Interviewer: The target is a Cupin 2 conserved barrel domain-containing protein from Actinomycetes: MDKKSLTAAARQQLKLAASATSGRSSQTLYGGHTHSLRQTLIALTAGQSLAEHETHGEATLQVLTGTLILICGTNEWKGSPGDLLVIPSARHSVKAIDDAVFLLTVAK

The starting binder is a nanobody: QVQLVETGGGLVQPGGSLRLSCAASGFFFYAYDMGWARQVPGKGLEWVSRIDFQGDPSYQDSVKGRFTISRDNAKSTVYLQMNSLKPEDTAVYYCAKEIVRYRSRRWLWGQGTQVTVSS

This is the structural model for those sequences.
Amino acid sequence: MDKKSLTAAARQQLKLAASATSGRSSQTLYGGHTHSLRQTLIALTAGQSLAEHETHGEATLQVLTGTLILICGTNEWKGSPGDLLVIPSARHSVKAIDDAVFLLTVAK
Amino acid sequence: QVQLVETGGGLVQPGGSLRLSCAASGFFFYAYDMGWARQVPGKGLEWVSRIDFQGDPSYQDSVKGRFTISRDNAKSTVYLQMNSLKPEDTAVYYCAKEIVRYRSRRWLWGQGTQVTVSS
């Protein structure tokens, strides 16, 4: 049985992001080329962003720590710890307001 | 849609002051870096001042000490207080909003407001 603490993983990813020149870090927690489901933990230090990405399939963004903005076209949604954002369109970007960690889930 | 509307330009004598305002709408203003650039006649667009989403300002050397950028997140407005104006400050001034879509940093510009400093 595989078990992962999202709380512990989030703290570790923030430490990695804080020491990275980009202010970003990520870790795939589940998935790969043979899986339909992919779950990636992403950390951004305050003010950092992820440029526009396209996903093929259903996707959600679960905020674990900090606050962020999910951007899709002209629409924006604020995410706070405990929020689940359902990504409504294939193309989206993210900006961190605080040091933030979120779980991105994609079902291909 | 995102709108940036500059006001407060005009004609002023050397040594005078003007306060520019940029009213922003269509986005979560508090989350974005903002700024002012200017188009001097016969020259390209140049940065004047920037203010990050946390309120920390920066200035080009030629305006430092004379211009003050500020933001009011409750009013979704960025300001440029311009004091001790000189003829070389004559330009069209543009409000700028950070765009995070791209890997390289890009900016969205307003319509601009004319500032003329003349005797």
């Amino acid at each position: 049985m595989d078990k992962k603490s999202l709380t512990a993983a989030a703290r570790q990813q923030l430490k990695l992001a804080a020491s990275a020149t980009s202010g970003r870090s990520s870790q795939t927690l589940y998935g790969g080329h043979t899986h339909s489901l992919r779950q990636t933990l992403i950390a951004l230090t305050a003010g950092q962003s992820l440029a526009e990405h396209e996903t093929h399939g259903e996707a959600t963004l679960q905020v674990l720590t900090g606050t962020l903005i999910l951007i899709c076209g002209t629409n924006e949604w604020k995410g706070s710890p405990g929020d689940l954002l359902v990504i409504p369109s294939a193309r989206h970007s993210v900006k961190a307001i605080d040091d933030a960690v979120f779980l991105l889930t994609v079902a291909k | 849609q995102v709108q940036l509307v500059e006001t407060g330009g005009g004609l002023v004598q050397p040594g005078g002051s003007l306060r520019l305002s940029c009213a922003a709408s269509g986005f979560f203003f508090y989350a974005y870096d903002m700024g002012w650039a200017r188009q001097v006649p016969g020259k390209g667009l140049e940065w004047v001042s920037r203010i990050d989403f946390q309120g920390d300002p920066s200035y080009q050397d030629s305006v430092k000490g004379r211009f003050t950028i500020s933001r009011d997140n409750a009013k979704s407005t960025v300001y440029l207080q311009m004091n001790s104006l000189k003829p070389e400050d004559t330009a069209v001034y543009y409000c700028a909003k950070e765009i995070v879509r791209y890997r390289s940093r890009r900016w969205l510009w307003g319509q601009g407001t004319q500032v003329t400093v003349s005797s």

All structures and binding effects discussed here are computed predictions, not measurements.

Numbering each chain sequentially, what does V100L in the binder's CDR3 loop do?

Designer: It ranks lower than the start. Leucine lengthens the hydrophobic side chain, but neither design has a reliable placement on the target, so contacts cannot explain the drop. The start remains the parent, the best design so far, on which each replacement is made.

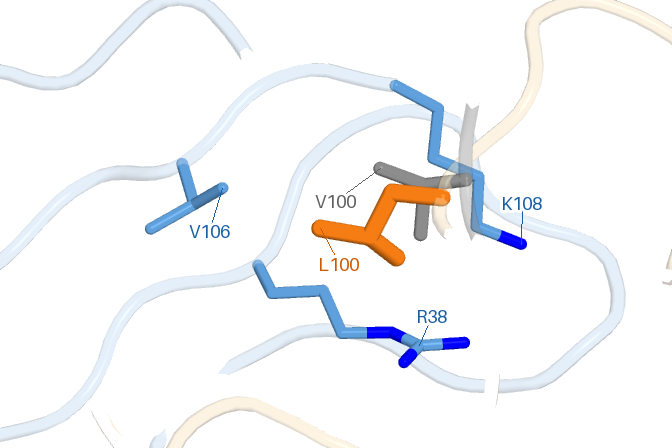
V100L near target R38, V106 and K108, with the old binder laid onto the new pose, the old side chain gray, the new one orange and target residues blue. In every panel, a dashed line is a polar contact in that particular model; a bond that most other predictions lack is treated as absent in the text.

Interviewer: What about V100P?

Designer: That also ranks lower. Proline restricts the backbone and removes its amide hydrogen, but without a trustworthy pose the cause stays open.

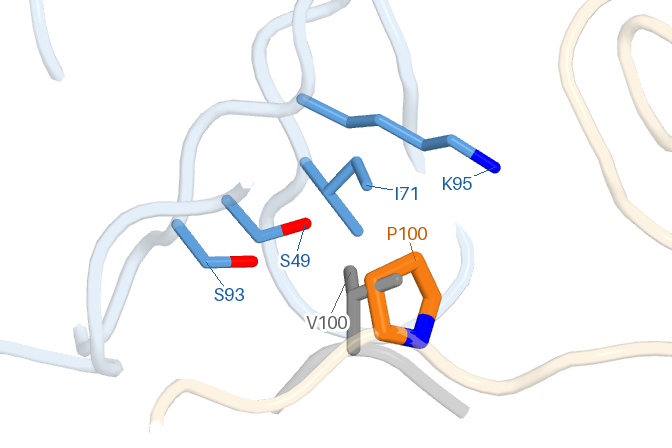
V100P with target S49, I71, S93 and K95.

Interviewer: And a small polar side chain, V100S?

Designer: It is predicted to impair binding. The nanobody's position is again uncertain, leaving no contacts to interpret. Valine stays.

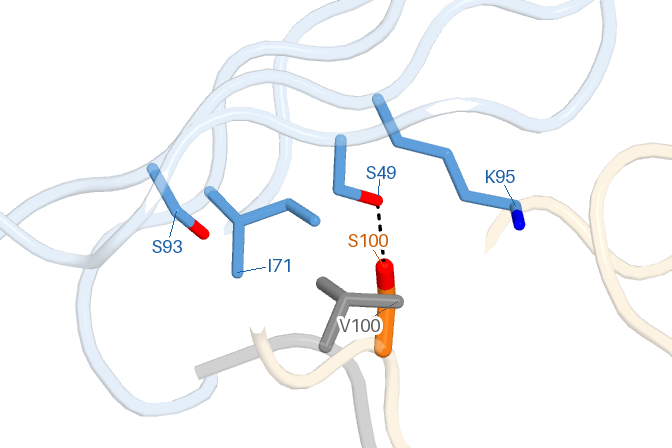
V100S with target S49, I71, S93 and K95.

Interviewer: How does Y32H in CDR1 fare?

Designer: The modelled interface improves. With tyrosine there is no dependable pose, whereas now one emerges, with binder H32 resting against target E76 and hydrogen-bonding to it. The smaller ring may fit a hydrogen-bond donor beside that carboxylate more easily. This design becomes the parent.

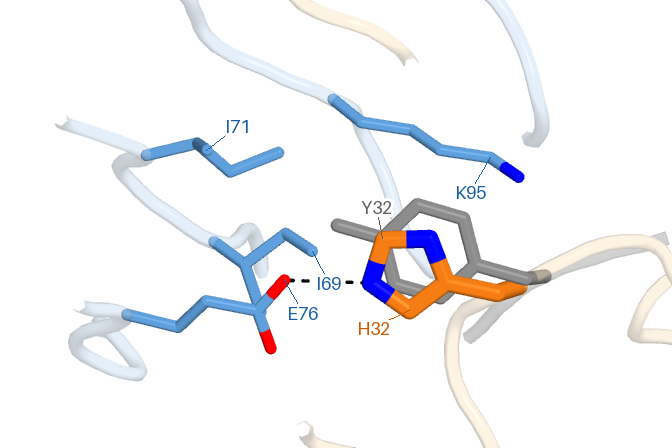
Y32H with target I69, I71, E76 and K95.

Interviewer: Staying in CDR1, what happens with F28R?

Designer: It ranks far lower. The parent's F28 lies against target strand residues I69, E76, W77 and K78, while its backbone hydrogen-bonds to E76. With arginine, the complex is no longer confidently placed. A flexible, charged side chain is probably a poor substitute for a ring covering the nonpolar parts of that patch.

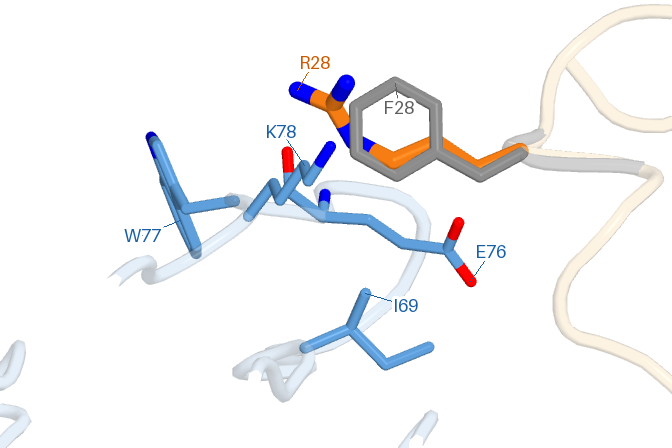
F28R laid onto the earlier design's pose, with target I69, E76, W77 and K78.

Interviewer: And F28P?

Designer: The modelled interface deteriorates sharply, and no reliable pose remains. Proline lacks phenylalanine's reach and may also distort the backbone that bonds to target E76. The parent keeps F28.

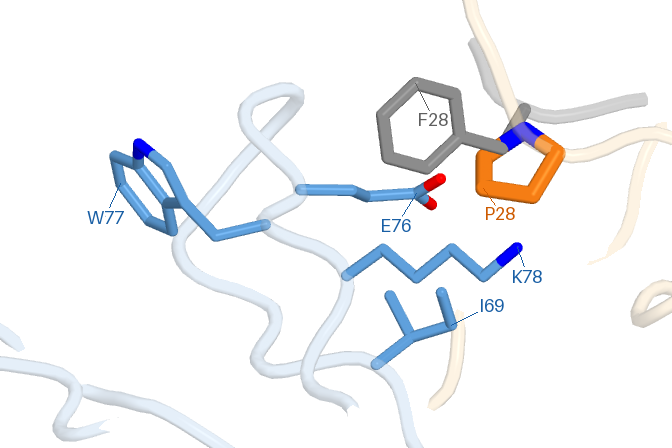
F28P with target I69, E76, W77 and K78.

Interviewer: What does R101Y do in CDR3?

Designer: It ranks lower. Binder R101 leans against E52 in a target loop, and with tyrosine the docking becomes uncertain. A rigid, bulky ring may be hard to accommodate there, though there are no new contacts to confirm it.

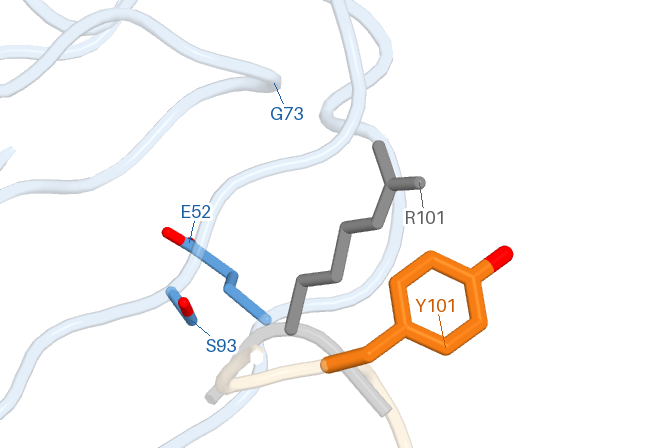
R101Y with target E52, G73 and S93.

Interviewer: How about V100W on this parent?

Designer: It is predicted to impair binding severely. Binder V100 nestles against target I71 and K95, whereas the tryptophan design has no convincing placement. I infer that the space beside the isoleucine and the lysine's hydrocarbon stem suits a compact side chain.

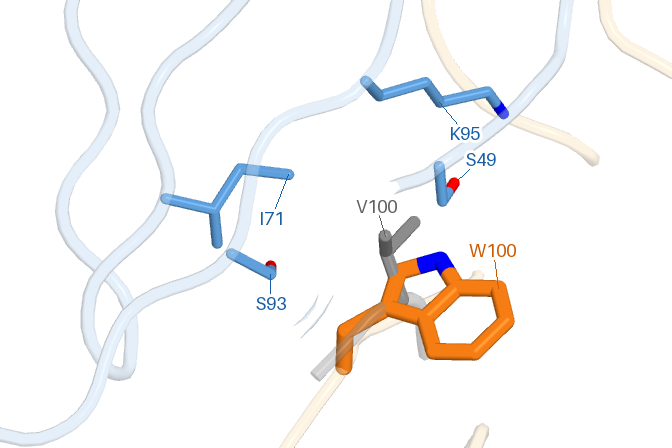
V100W with target S49, I71, S93 and K95.

Interviewer: Further along CDR3, what about R103M?

Designer: The ranking is essentially unchanged. Arginine and methionine both only graze target A51, which suggests that the charge here matters little. The parent stays as it is.

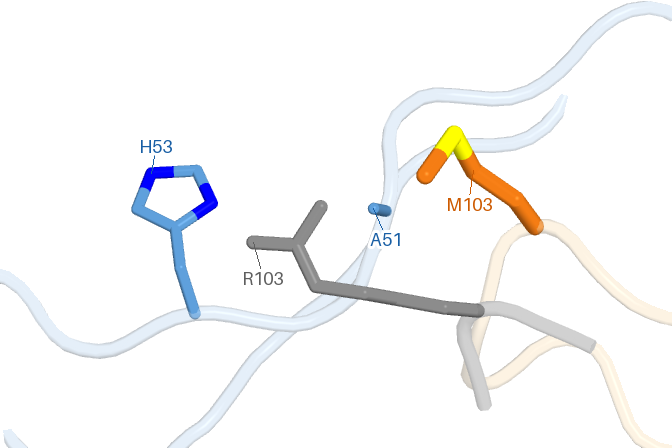
R103M with target A51 and H53.

Interviewer: What comes of R101G?

Designer: This design ranks higher. Arginine's contact with target E52 gives way to a hydrogen bond between the backbones of binder G101 and E52. Elsewhere, binder H32 loses its close packing against target E76. Glycine's small size and flexibility plausibly help the main chains meet, outweighing that loss. R101G is carried forward alongside Y32H.

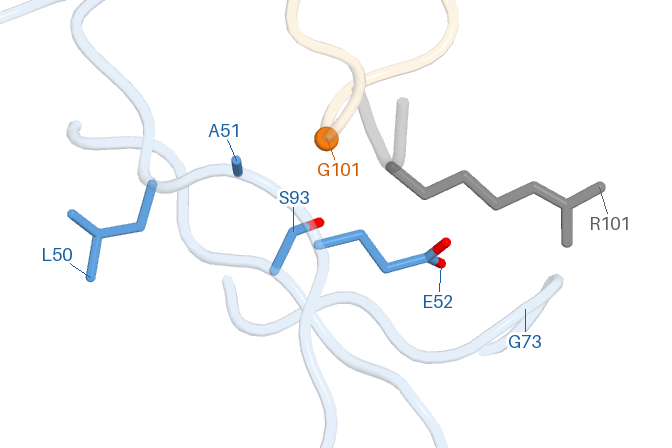
R101G with target L50, A51, E52, G73 and S93.

Interviewer: With glycine next door, how does V100Y do?

Designer: It ranks far lower. Valine still sits against target I71 and K95 in the parent, but tyrosine leaves the binding arrangement unresolved. As with tryptophan, the ring is probably too large for the site.

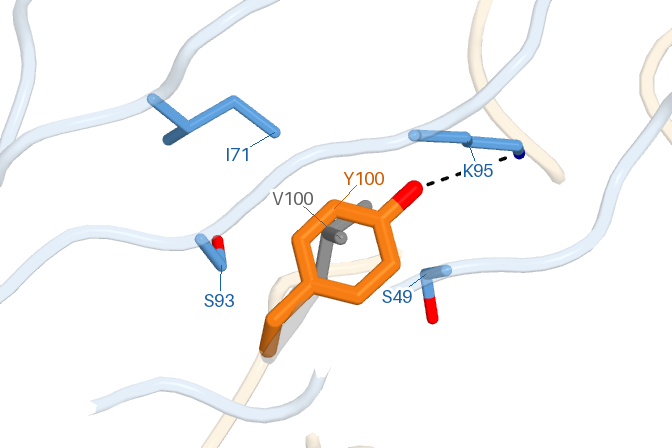
V100Y with target S49, I71, S93 and K95.

Interviewer: Back in CDR1, what about F28Q?

Designer: The modelled interface deteriorates. Glutamine keeps the backbone hydrogen bond to target E76 and still touches that residue, but the contacts with I69, W77 and K78 disappear. This suggests that phenylalanine's broad coverage of the strands matters beyond the backbone bond.

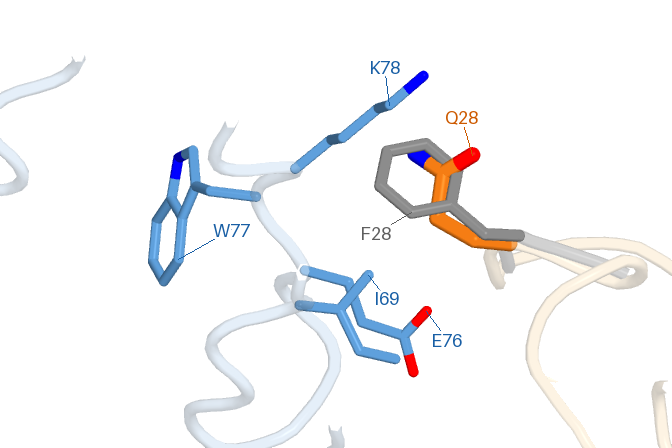
F28Q with target I69, E76, W77 and K78.

Interviewer: And G101K in CDR3?

Designer: It ranks lower. Lysine preserves the main-chain hydrogen bond with target E52 and adds packing against it, so the contacts alone do not explain the result. A side chain may make this loop conformation less comfortable, even when it brings a positive charge near a glutamate.

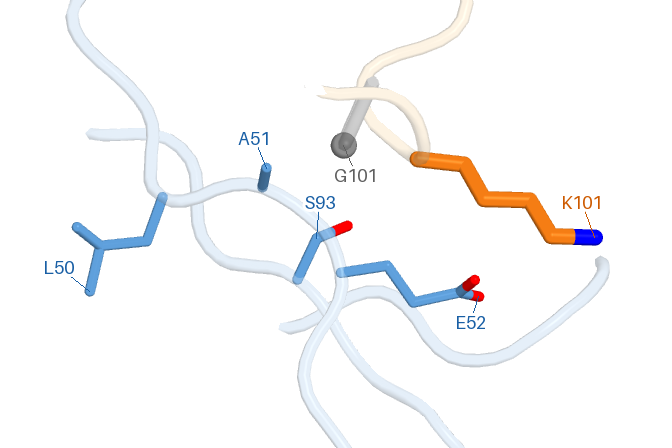
G101K with target L50, A51, E52 and S93.

Interviewer: Turning to CDR2, what does F53M do?

Designer: It is predicted to impair binding. Binder F53 contacts target G47, K95 and I97. Methionine retains G47 and I97 but loses K95, and a new contact between binder Y30 and target I97 apparently fails to compensate. The flat ring seems to span this surface better than a flexible chain.

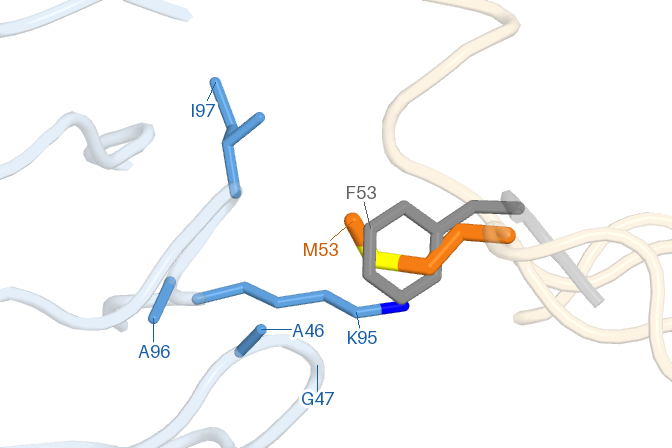
F53M with target A46, G47, K95, A96 and I97.

Interviewer: What about its neighbour, Q54R?

Designer: That is predicted to improve binding. Glutamine only brushes A46 in a target loop, while arginine hydrogen-bonds to that residue's backbone. Its extra length probably brings a donor within reach of the carbonyl oxygen. Q54R joins the parent.

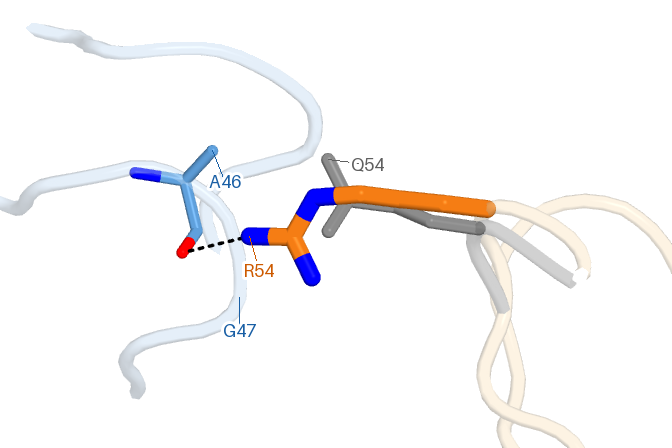
Q54R with target A46 and G47.

Interviewer: How does G101L in CDR3 fare?

Designer: The modelled interface deteriorates greatly. The main-chain hydrogen bond with target E52 is lost, and leucine makes only glancing contact with target A51 and S93. Its branched bulk may hold the backbones apart, so glycine stays.

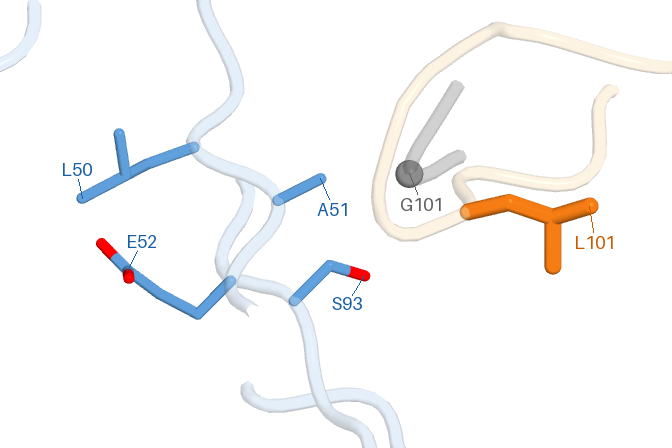
G101L with target L50, A51, E52 and S93.

Interviewer: Which design is best overall?

Designer: Y32H/Q54R/R101G, which ranks far higher than the start, although confidence in its predicted interface is moderate. Its sequence is: QVQLVETGGGLVQPGGSLRLSCAASGFFFYAHDMGWARQVPGKGLEWVSRIDFRGDPSYQDSVKGRFTISRDNAKSTVYLQMNSLKPEDTAVYYCAKEIVGYRSRRWLWGQGTQVTVSS

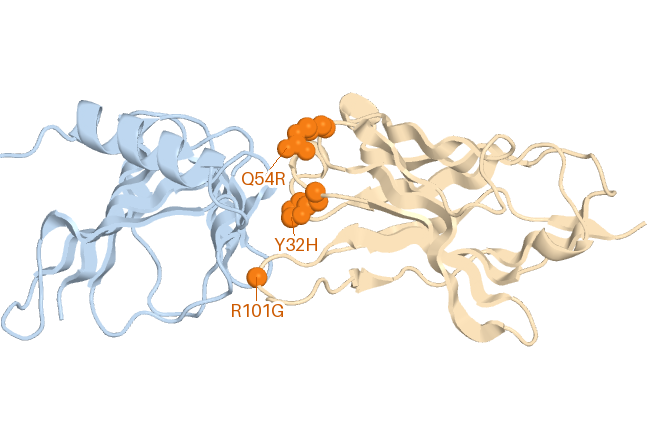
The whole final complex, with the target pale blue, the binder pale orange and the side chains changed by Y32H/Q54R/R101G as orange spheres.

Interviewer: What does this target want from a binder?

Designer: The predictions favor aromatic rings at binder positions 28 and 53. F28 covers target I69, E76, W77 and K78, and F53 covers target A46, G47, K95 and I97 in the final model. Position 100 favors compact, hydrophobic valine against target I71 and K95.

They also favor well-placed hydrogen bonds: binder H32 to target E76, binder R54 to the backbone of target A46, and binder G101 to target E52, main chain to main chain. Target K95 forms salt bridges with binder D33 and E98 and a hydrogen bond with the backbone of binder A31, which also touches target I69. Those three binder residues look worth keeping, though no replacement tests them.

The predictions argue against giving up either ring, swapping valine 100 for something larger, for serine or for proline, and putting a long or bulky side chain at 101. Position 103 appears more tolerant, on the evidence of a single replacement.